Scientist: The target is a bacterial EsaB/YukD family protein, with this sequence: MMDKETAIVEFEMVKKKLCVDIEVPINISADELVKSLNIAYSLGIETANPRNCFIQAENPIALLKGNRLLKDFGIHNGSILRYTK

The starting minibinder is: ERERERERERARAAFHSALLGGGNAAPFSGLSLPYVREMVESGELTDMARRIASQLSPESARRVLAAPEEIIREIRRLMQ

The predicted pose of the binder on its target:
Amino acid sequence: MMDKETAIVEFEMVKKKLCVDIEVPINISADELVKSLNIAYSLGIETANPRNCFIQAENPIALLKGNRLLKDFGIHNGSILRYTK
Amino acid sequence: ERERERERERARAAFHSALLGGGNAAPFSGLSLPYVREMVESGELTDMARRIASQLSPESARRVLAAPEEIIREIRRLMQ
């Protein structure tokens, strides 16, 4: 069983004018997070195309994409995830 | 109507968090349990789990696919 290290972050969907608090494991990859949010919120991202498979983060500022873990981007309690499209 | 939509989105966030293996007790405690129950009984949680799992690594997919039964059991316990 994987280590249960998580962070509570804000997820802002700018065009939907929706912001929710979510709890995410920080030992999953950015790709896994983007794909799960895409499905959960029907974002319409074509995830087979890596050019589109990303989400912006703040606190710290980062572009979440690829196989790096969320913790390696510095994602922690209070980080903001933002989908602008 | 806006209040109902916001409640559904909070429930969706809680299900997403629970499916990924995060802590799920706090998000459910602030929600209207009848709406959460309706979403569970409609099959939406199971559908979300299958779709997410199809895009993840095999280990993550197994965890996500097992999560709906555990979530349903926990929700029923909270509604007692």
């Amino acid at each position: 069983m994987m280590d249960k290290e998580t962070a509570i972050v804000e997820f802002e969907m700018v065009k939907k004018k929706l912001c929710v608090d979510i709890e995410v494991p920080i030992n999953i990859s950015a790709d896994e997070l983007v794909k799960s949010l895409n499905i959960a919120y029907s974002l319409g991202i074509e995830t087979a195309n890596p050019r589109n498979c990303f989400i912006q983060a703040e606190n710290p500022i980062a572009l979440l994409k690829g196989n790096r873990l969320l913790k390696d981007f510095g994602i922690h309690n209070g980080s903001i995830l933002r989908y602008t499209k | 109507e806006r209040e109902r939509e916001r409640e559904r989105e909070r429930a969706r966030a809680a299900f997403h968090s629970a499916l990924l293996g995060g802590g799920n007790a706090a998000p459910f405690s602030g929600l209207s349990l009848p709406y959460v129950r309706e979403m569970v009984e409609s099959g939406e949680l199971t559908d979300m789990a299958r779709r997410i799992a199809s895009q993840l690594s095999p280990e993550s997919a197994r965890r996500v696919l097992a999560a709906p039964e555990e979530i349903i059991r926990e929700i029923r316990r909270l509604m007692q």

Colleague: Every structure and binding outcome here is a computed prediction, with no affinity measurement behind it.

Scientist: What does G23R/I52R do to the starting binder?

Colleague: It is predicted to bind more weakly, so the start remains the current lead. The binder's Gly23 is a loop residue with no lasting target contact, while its Ile52, in helix 4, rests against the target's helical Ser36 and Ile39. The variant has no reliable placement on the target. A long, charged arginine may suit Ile52's snug site poorly, though losing the flexible glycine could also matter.

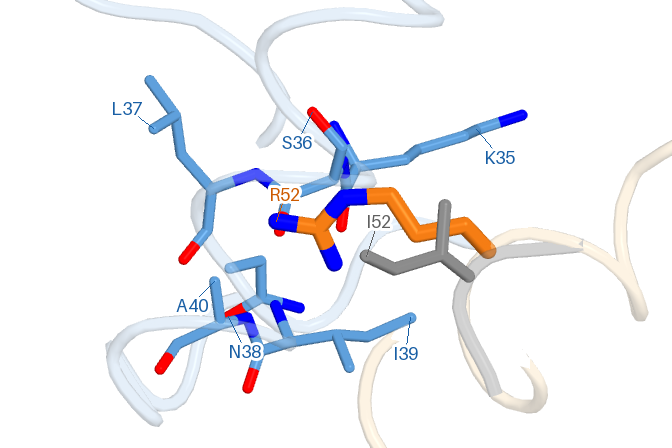
I52R overlaid on the earlier design's pose near target Ser36 and Ile39, with the old side chain gray, the new one orange and target residues blue. In every panel, a dashed line is a polar contact in that particular model; some don't hold up in repeat predictions, and the text doesn't count them.

Scientist: And H16F, in the binder's first helix?

Colleague: Predicted affinity is higher, and this becomes the current lead. His16 hydrogen-bonds to target Ser36 and lies against Ser36, Leu37 and Ala40. Phenylalanine gives up the hydrogen bond, keeps those neighbors and also reaches Ile22 on a target strand. A larger, nonpolar ring probably suits this mostly hydrophobic patch between helix and strand better than a polar one.

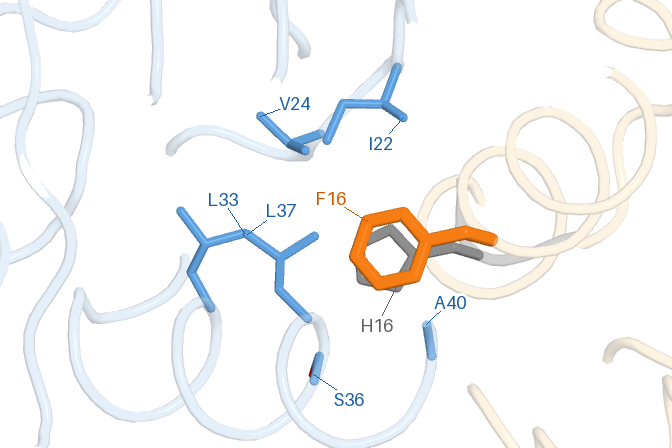
H16F with target Ile22, Ser36, Leu37 and Ala40.

Scientist: What about S17K, right next door?

Colleague: That design underperforms badly in silico. The binder's Ser17 touches target Glu23 and hydrogen-bonds to its backbone. Lysine might seem a natural partner for glutamate, but the complex no longer settles into a trustworthy arrangement. I infer that the short hydroxyl supplies a precisely placed backbone bond that a long side chain cannot easily reproduce.

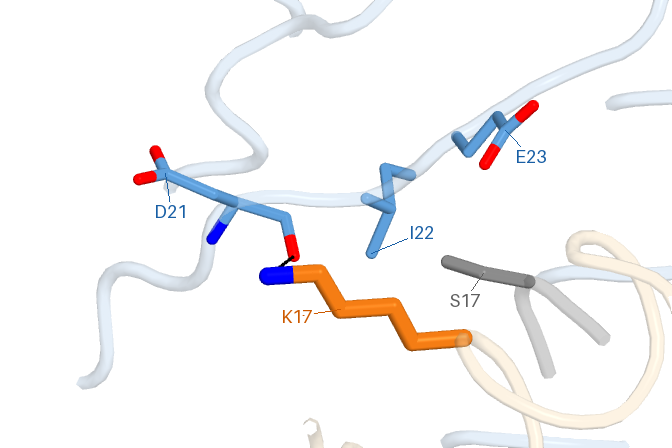
S17K beside target Asp21, Ile22 and Glu23.

Scientist: How does L20E fare?

Colleague: It is predicted to bind much more weakly. The binder's Leu20, in helix 1, leans on the ring of target Pro25. With glutamate there, the docking becomes uncertain. Covering a nonpolar ring with a carboxylate probably costs water interactions and offers little in return.

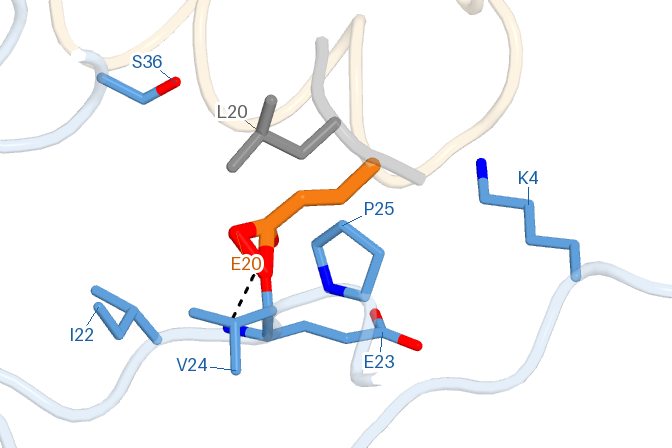
L20E near target Glu23, Val24 and Pro25.

Scientist: What happens with P27A/S54A?

Colleague: It comes out far ahead in the prediction and takes over as the current lead, keeping Phe16. Neither binder position, in helices 2 and 4 respectively, touches the target steadily before or after. Yet contacts appear elsewhere: binder Gln55 hydrogen-bonds to target Thr47, as it does in the starting design, while binder Leu56 meets target Lys35 and binder Ser60 nestles against target Glu32. Alanine favors helices, so it may steady the scaffold, but I can't divide the credit between the substitutions.

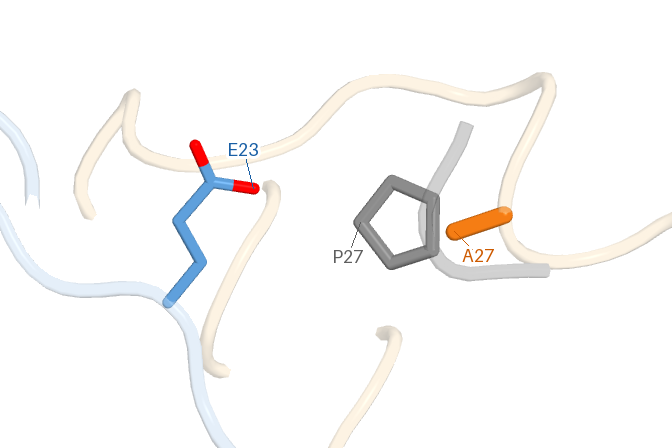
P27A with target Glu23.

Scientist: And E9D/S17E/L20M/I52R together?

Colleague: Predicted affinity is far lower. All four binder positions are at the interface in the current lead: Glu9 against target Leu18, Ser17 bonded to Glu23's backbone, Leu20 on Pro25, and Ile52 against Ser36 and Ile39. No dependable binding geometry remains. Aspartate shortens the reach, glutamate brings like charges together, methionine is more flexible than leucine, and arginine puts charge into a packed site. Any of these could contribute.

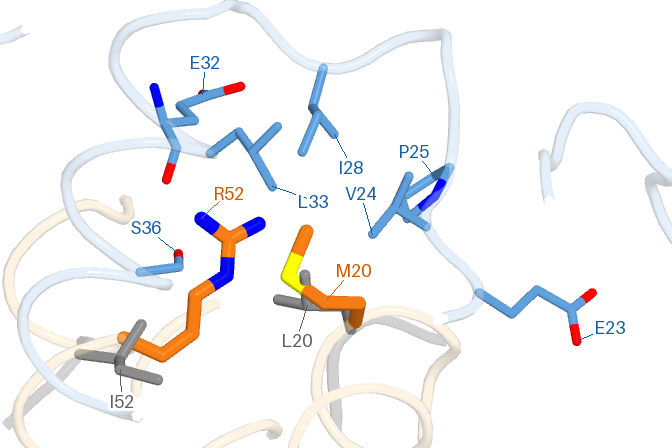
L20M and I52R overlaid on the earlier design's pose, near target Pro25, Glu32 and Ser36.

Scientist: What about A26E/S29A, in binder helix 2?

Colleague: That pair is predicted to destabilize the complex substantially. Neither position has a steady target contact in either design. Elsewhere, binder Gln55 and Ser60 lose their hydrogen bonds to target Thr47 and Glu32, and binder Leu56 leaves target Lys35. The effect looks indirect, and the contacts don't reveal its cause.

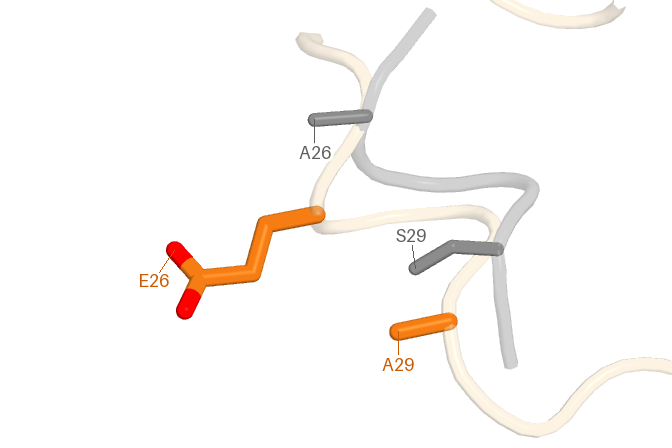
A26E and S29A, with no target residue close enough to draw.

Scientist: What does L33P do?

Colleague: It falls far behind in the prediction. Binder position 33, in helix 3, stays off the interface with either residue, but the same Gln55, Leu56 and Ser60 contacts disappear. Proline restricts the backbone and lacks an amide hydrogen, so it might shift the helices in this version of the binder.

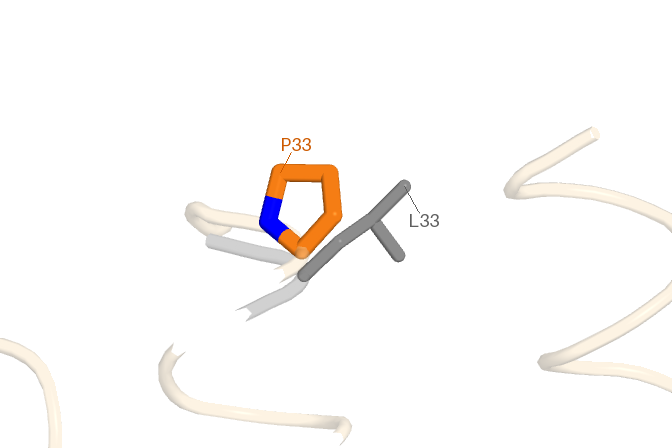
L33P, with no target residue within drawing range.

Scientist: And I71A, in binder helix 6?

Colleague: The design is predicted to bind far more weakly. Neither isoleucine nor alanine engages the target there. Still, binder Leu56 comes away from target Lys35, and target Glu32 loses its packing with binder Ser60 and its salt bridge with binder Arg63. Trimming a bulky hydrophobic side chain may weaken the internal support for that edge of the interface.

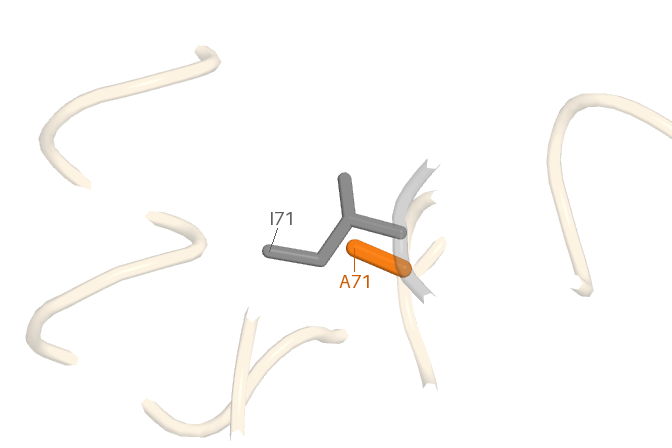
I71A, with no target residue near enough to show.

Scientist: How about T46S/P68A?

Colleague: It underperforms the current lead in silico. These binder positions, in helices 4 and 6, make no persistent target contact before or after, and the losses at Leu56, Ser60 and Arg63 match those with I71A. The contacts don't say which substitution matters, but replacing a proline with alanine is evidently no general recipe.

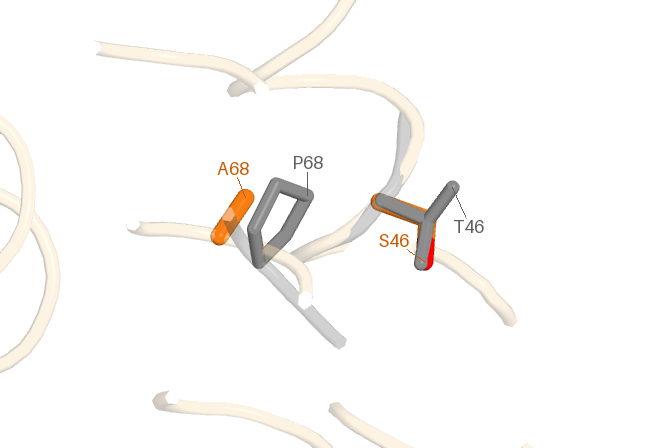
T46S and P68A, with no target residue close enough to appear.

Scientist: What comes of A26E/D47E/P68A/M79L?

Colleague: Predicted affinity is much lower. These positions, spread over binder helices 2, 4 and 6, all stay clear of the target. Binder Leu56 loses target Lys35, and binder Ser60 loses both its hydrogen bond and its packing with target Glu32. A26E and P68A each appear in another weaker design, but neither is seen alone.

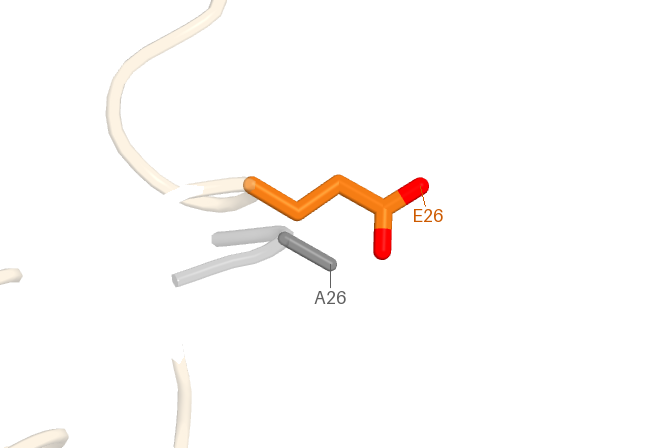
A26E, with no target residue in drawing range.

Scientist: And D47E by itself?

Colleague: In the prediction it comes out far behind. The binder's helix 4 keeps its negative charge and gains just one methylene, with no steady target contact either way. Even so, binder Leu56, Ser60 and Val64 lose their packing against target Lys35, Glu32 and Ile28, respectively. Why so mild a change costs so much isn't evident from the contacts.

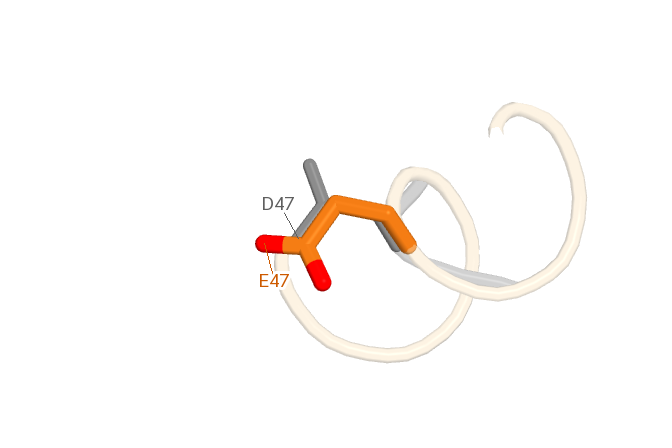
D47E, with no target residue close enough to draw.

Scientist: What does I52L give?

Colleague: It is predicted to destabilize the complex greatly. The binder's Ile52 fits against target Ser36 and Ile39, whereas the leucine variant cannot be positioned with confidence. Leucine has the same size and similar hydrophobicity but branches one carbon farther out. That suggests the site depends on isoleucine's particular shape, which would also fit the arginine designs.

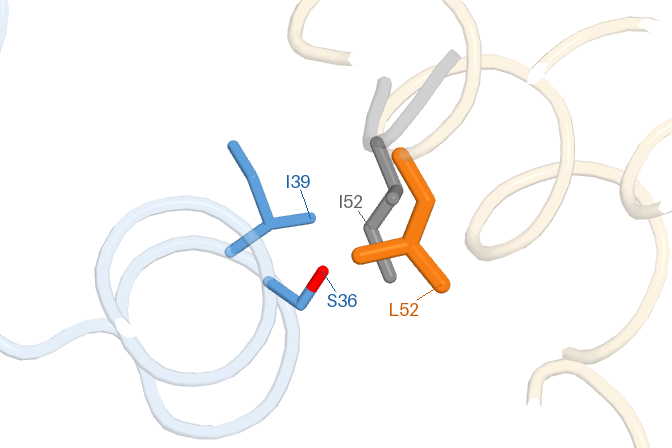
I52L against target Ser36 and Ile39.

Scientist: What about R12W/F16S/L56K/R63K?

Colleague: It underperforms by a wide margin in silico, and its position on the target is unresolved. In the current lead, binder Arg12 hydrogen-bonds to target Ala40's backbone and lies along Tyr41, while binder Phe16 covers the hydrophobic patch. The binder's loop residue Leu56 touches target Glu32 and Lys35. Its Arg63, in helix 5, forms a salt bridge with Glu32 and hydrogen-bonds to the backbone of target Asn27.

Tryptophan and lysine cannot copy arginine's hydrogen-bonding pattern, serine leaves the patch largely uncovered, and Lys56 brings positive charge near Lys35. Each is a plausible cost, but none is isolated.

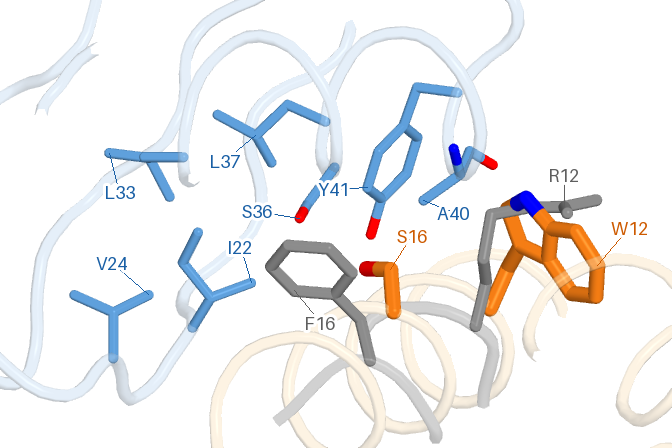
F16S and R12W overlaid on the earlier design's pose, near target Ile22, Leu37, Ala40 and Tyr41.

Scientist: And L33P/T46S?

Colleague: Much weaker binding is predicted. Both binder positions remain away from the interface. Binder Gln55 loses its hydrogen bond to target Thr47, and binder Leu56 and Ser60 lose their packing with target Lys35 and Glu32. This resembles L33P alone, so Ser46 offers no apparent rescue.

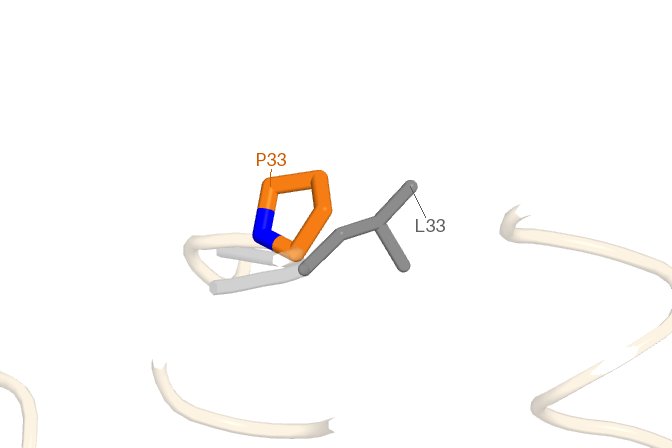
L33P, with no target residue near enough to show.

Scientist: How does A14V/G30E do?

Colleague: Its predicted affinity is lower. Binder position 14 is in helix 1 and position 30 is in a loop, and neither holds a target contact before or after. Binder Leu56 slips off target Lys35, while binder Ser60's packing and Arg63's salt bridge with target Glu32 vanish. Valine favors helices less than alanine, and glutamate restricts a loop more than glycine, so either might disturb the fold.

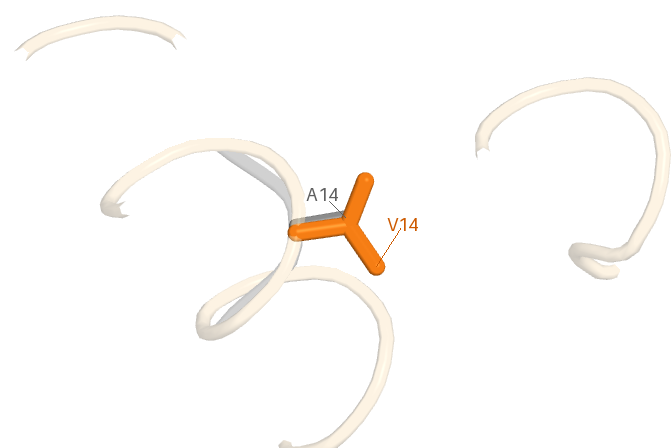
A14V, with no target residue within drawing range.

Scientist: What happens with L33P/D47E/R51K/A66R?

Colleague: This design is predicted to bind more tightly and becomes the current lead, with all four substitutions carried forward. Only binder position 51, in helix 4, touches the target: lysine lies against Ile39 as arginine does, presumably through its hydrocarbon stem. Pro33, Glu47 and the loop residue Arg66 make no steady target contact, just like the residues they replace.

L33P and D47E each do much worse alone in the predictions, so their effects seem to depend on context. The contacts don't explain the gain, and neither R51K nor A66R can be credited individually.

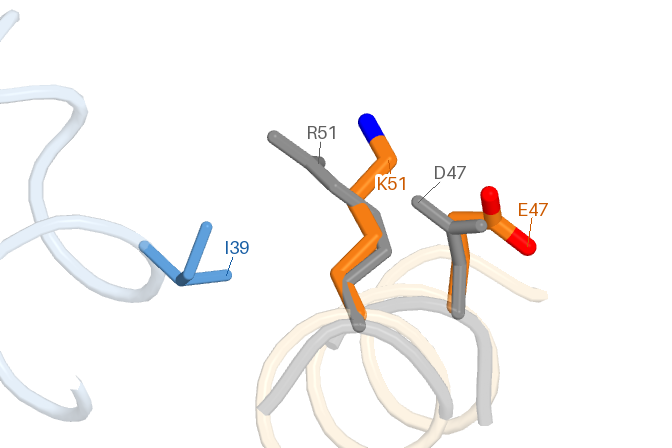
R51K and D47E with target Ile39.

Scientist: And S17R/Q55H?

Colleague: It ends up far behind in the prediction. Binder Arg17 still touches target Glu23 and gains a salt bridge with it, but loses serine's hydrogen bond to the backbone. Binder His55 keeps glutamine's contacts with target Lys35 and Ile39 but loses Thr47, hydrogen bond included. The binder's Leu56–Lys35 packing, Ser60–Glu32 packing and Arg63–Glu32 salt bridge also go. The new charge pair apparently cannot offset these losses, though either substitution could be responsible.

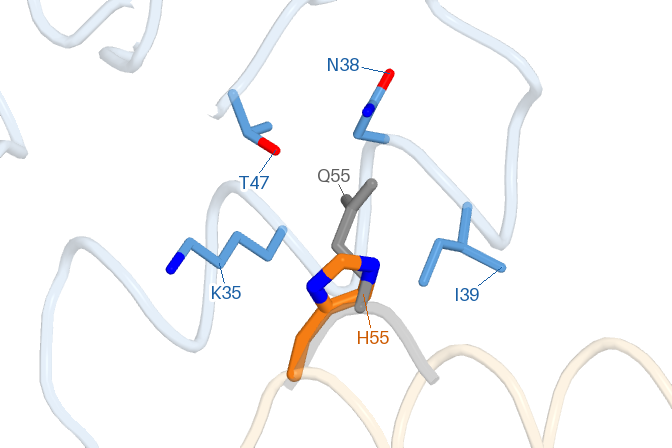
Q55H with target Lys35, Asn38, Ile39 and Thr47.

Scientist: Which design is best overall?

Colleague: The one carrying H16F/P27A/L33P/D47E/R51K/S54A/A66R, which far outperforms the start in silico and has a confidently modelled interface. Its sequence is: ERERERERERARAAFFSALLGGGNAAAFSGLSPPYVREMVESGELTEMARKIAAQLSPESARRVLRAPEEIIREIRRLMQ

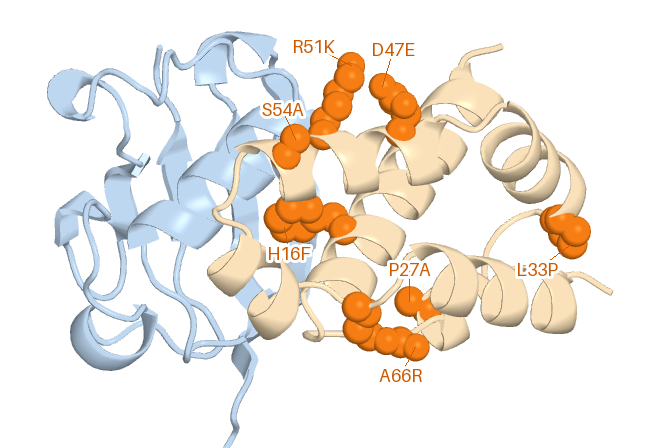
The whole final complex, with the target pale blue, the binder pale orange and side chains that differ from the start as orange spheres.

Scientist: So what does this target want from a binder?

Colleague: The predictions favor a closely fitted, largely nonpolar center. Binder Phe16 supplies an aromatic ring against target Ile22, Ser36, Leu37 and Ala40. Binder Leu20 covers Pro25, and Ile52 presents its particular branched shape to Ser36 and Ile39. Around them, binder Glu9, Ala13, Met48, Lys51 and Val64 meet target Leu18, Val20, Ala40, Ile39 and Ile28, respectively.

The favored designs also keep well-placed polar groups: binder Ser17 and Arg12 bond to the backbones of target Glu23 and Ala40, Gln55 bonds to Thr47, and Ser60 and Arg63 engage Glu32. Binder Leu56, resting on target Glu32 and Lys35, completes an edge that often loosens in designs predicted to be weaker.

The predictions argue against glutamate at binder position 20, long charged side chains at 17, reshaping Ile52 and shrinking Ile71. They favor Ala27 and Ala54 as a pair, and suggest judging even mild substitutions away from the interface in the context of the whole sequence.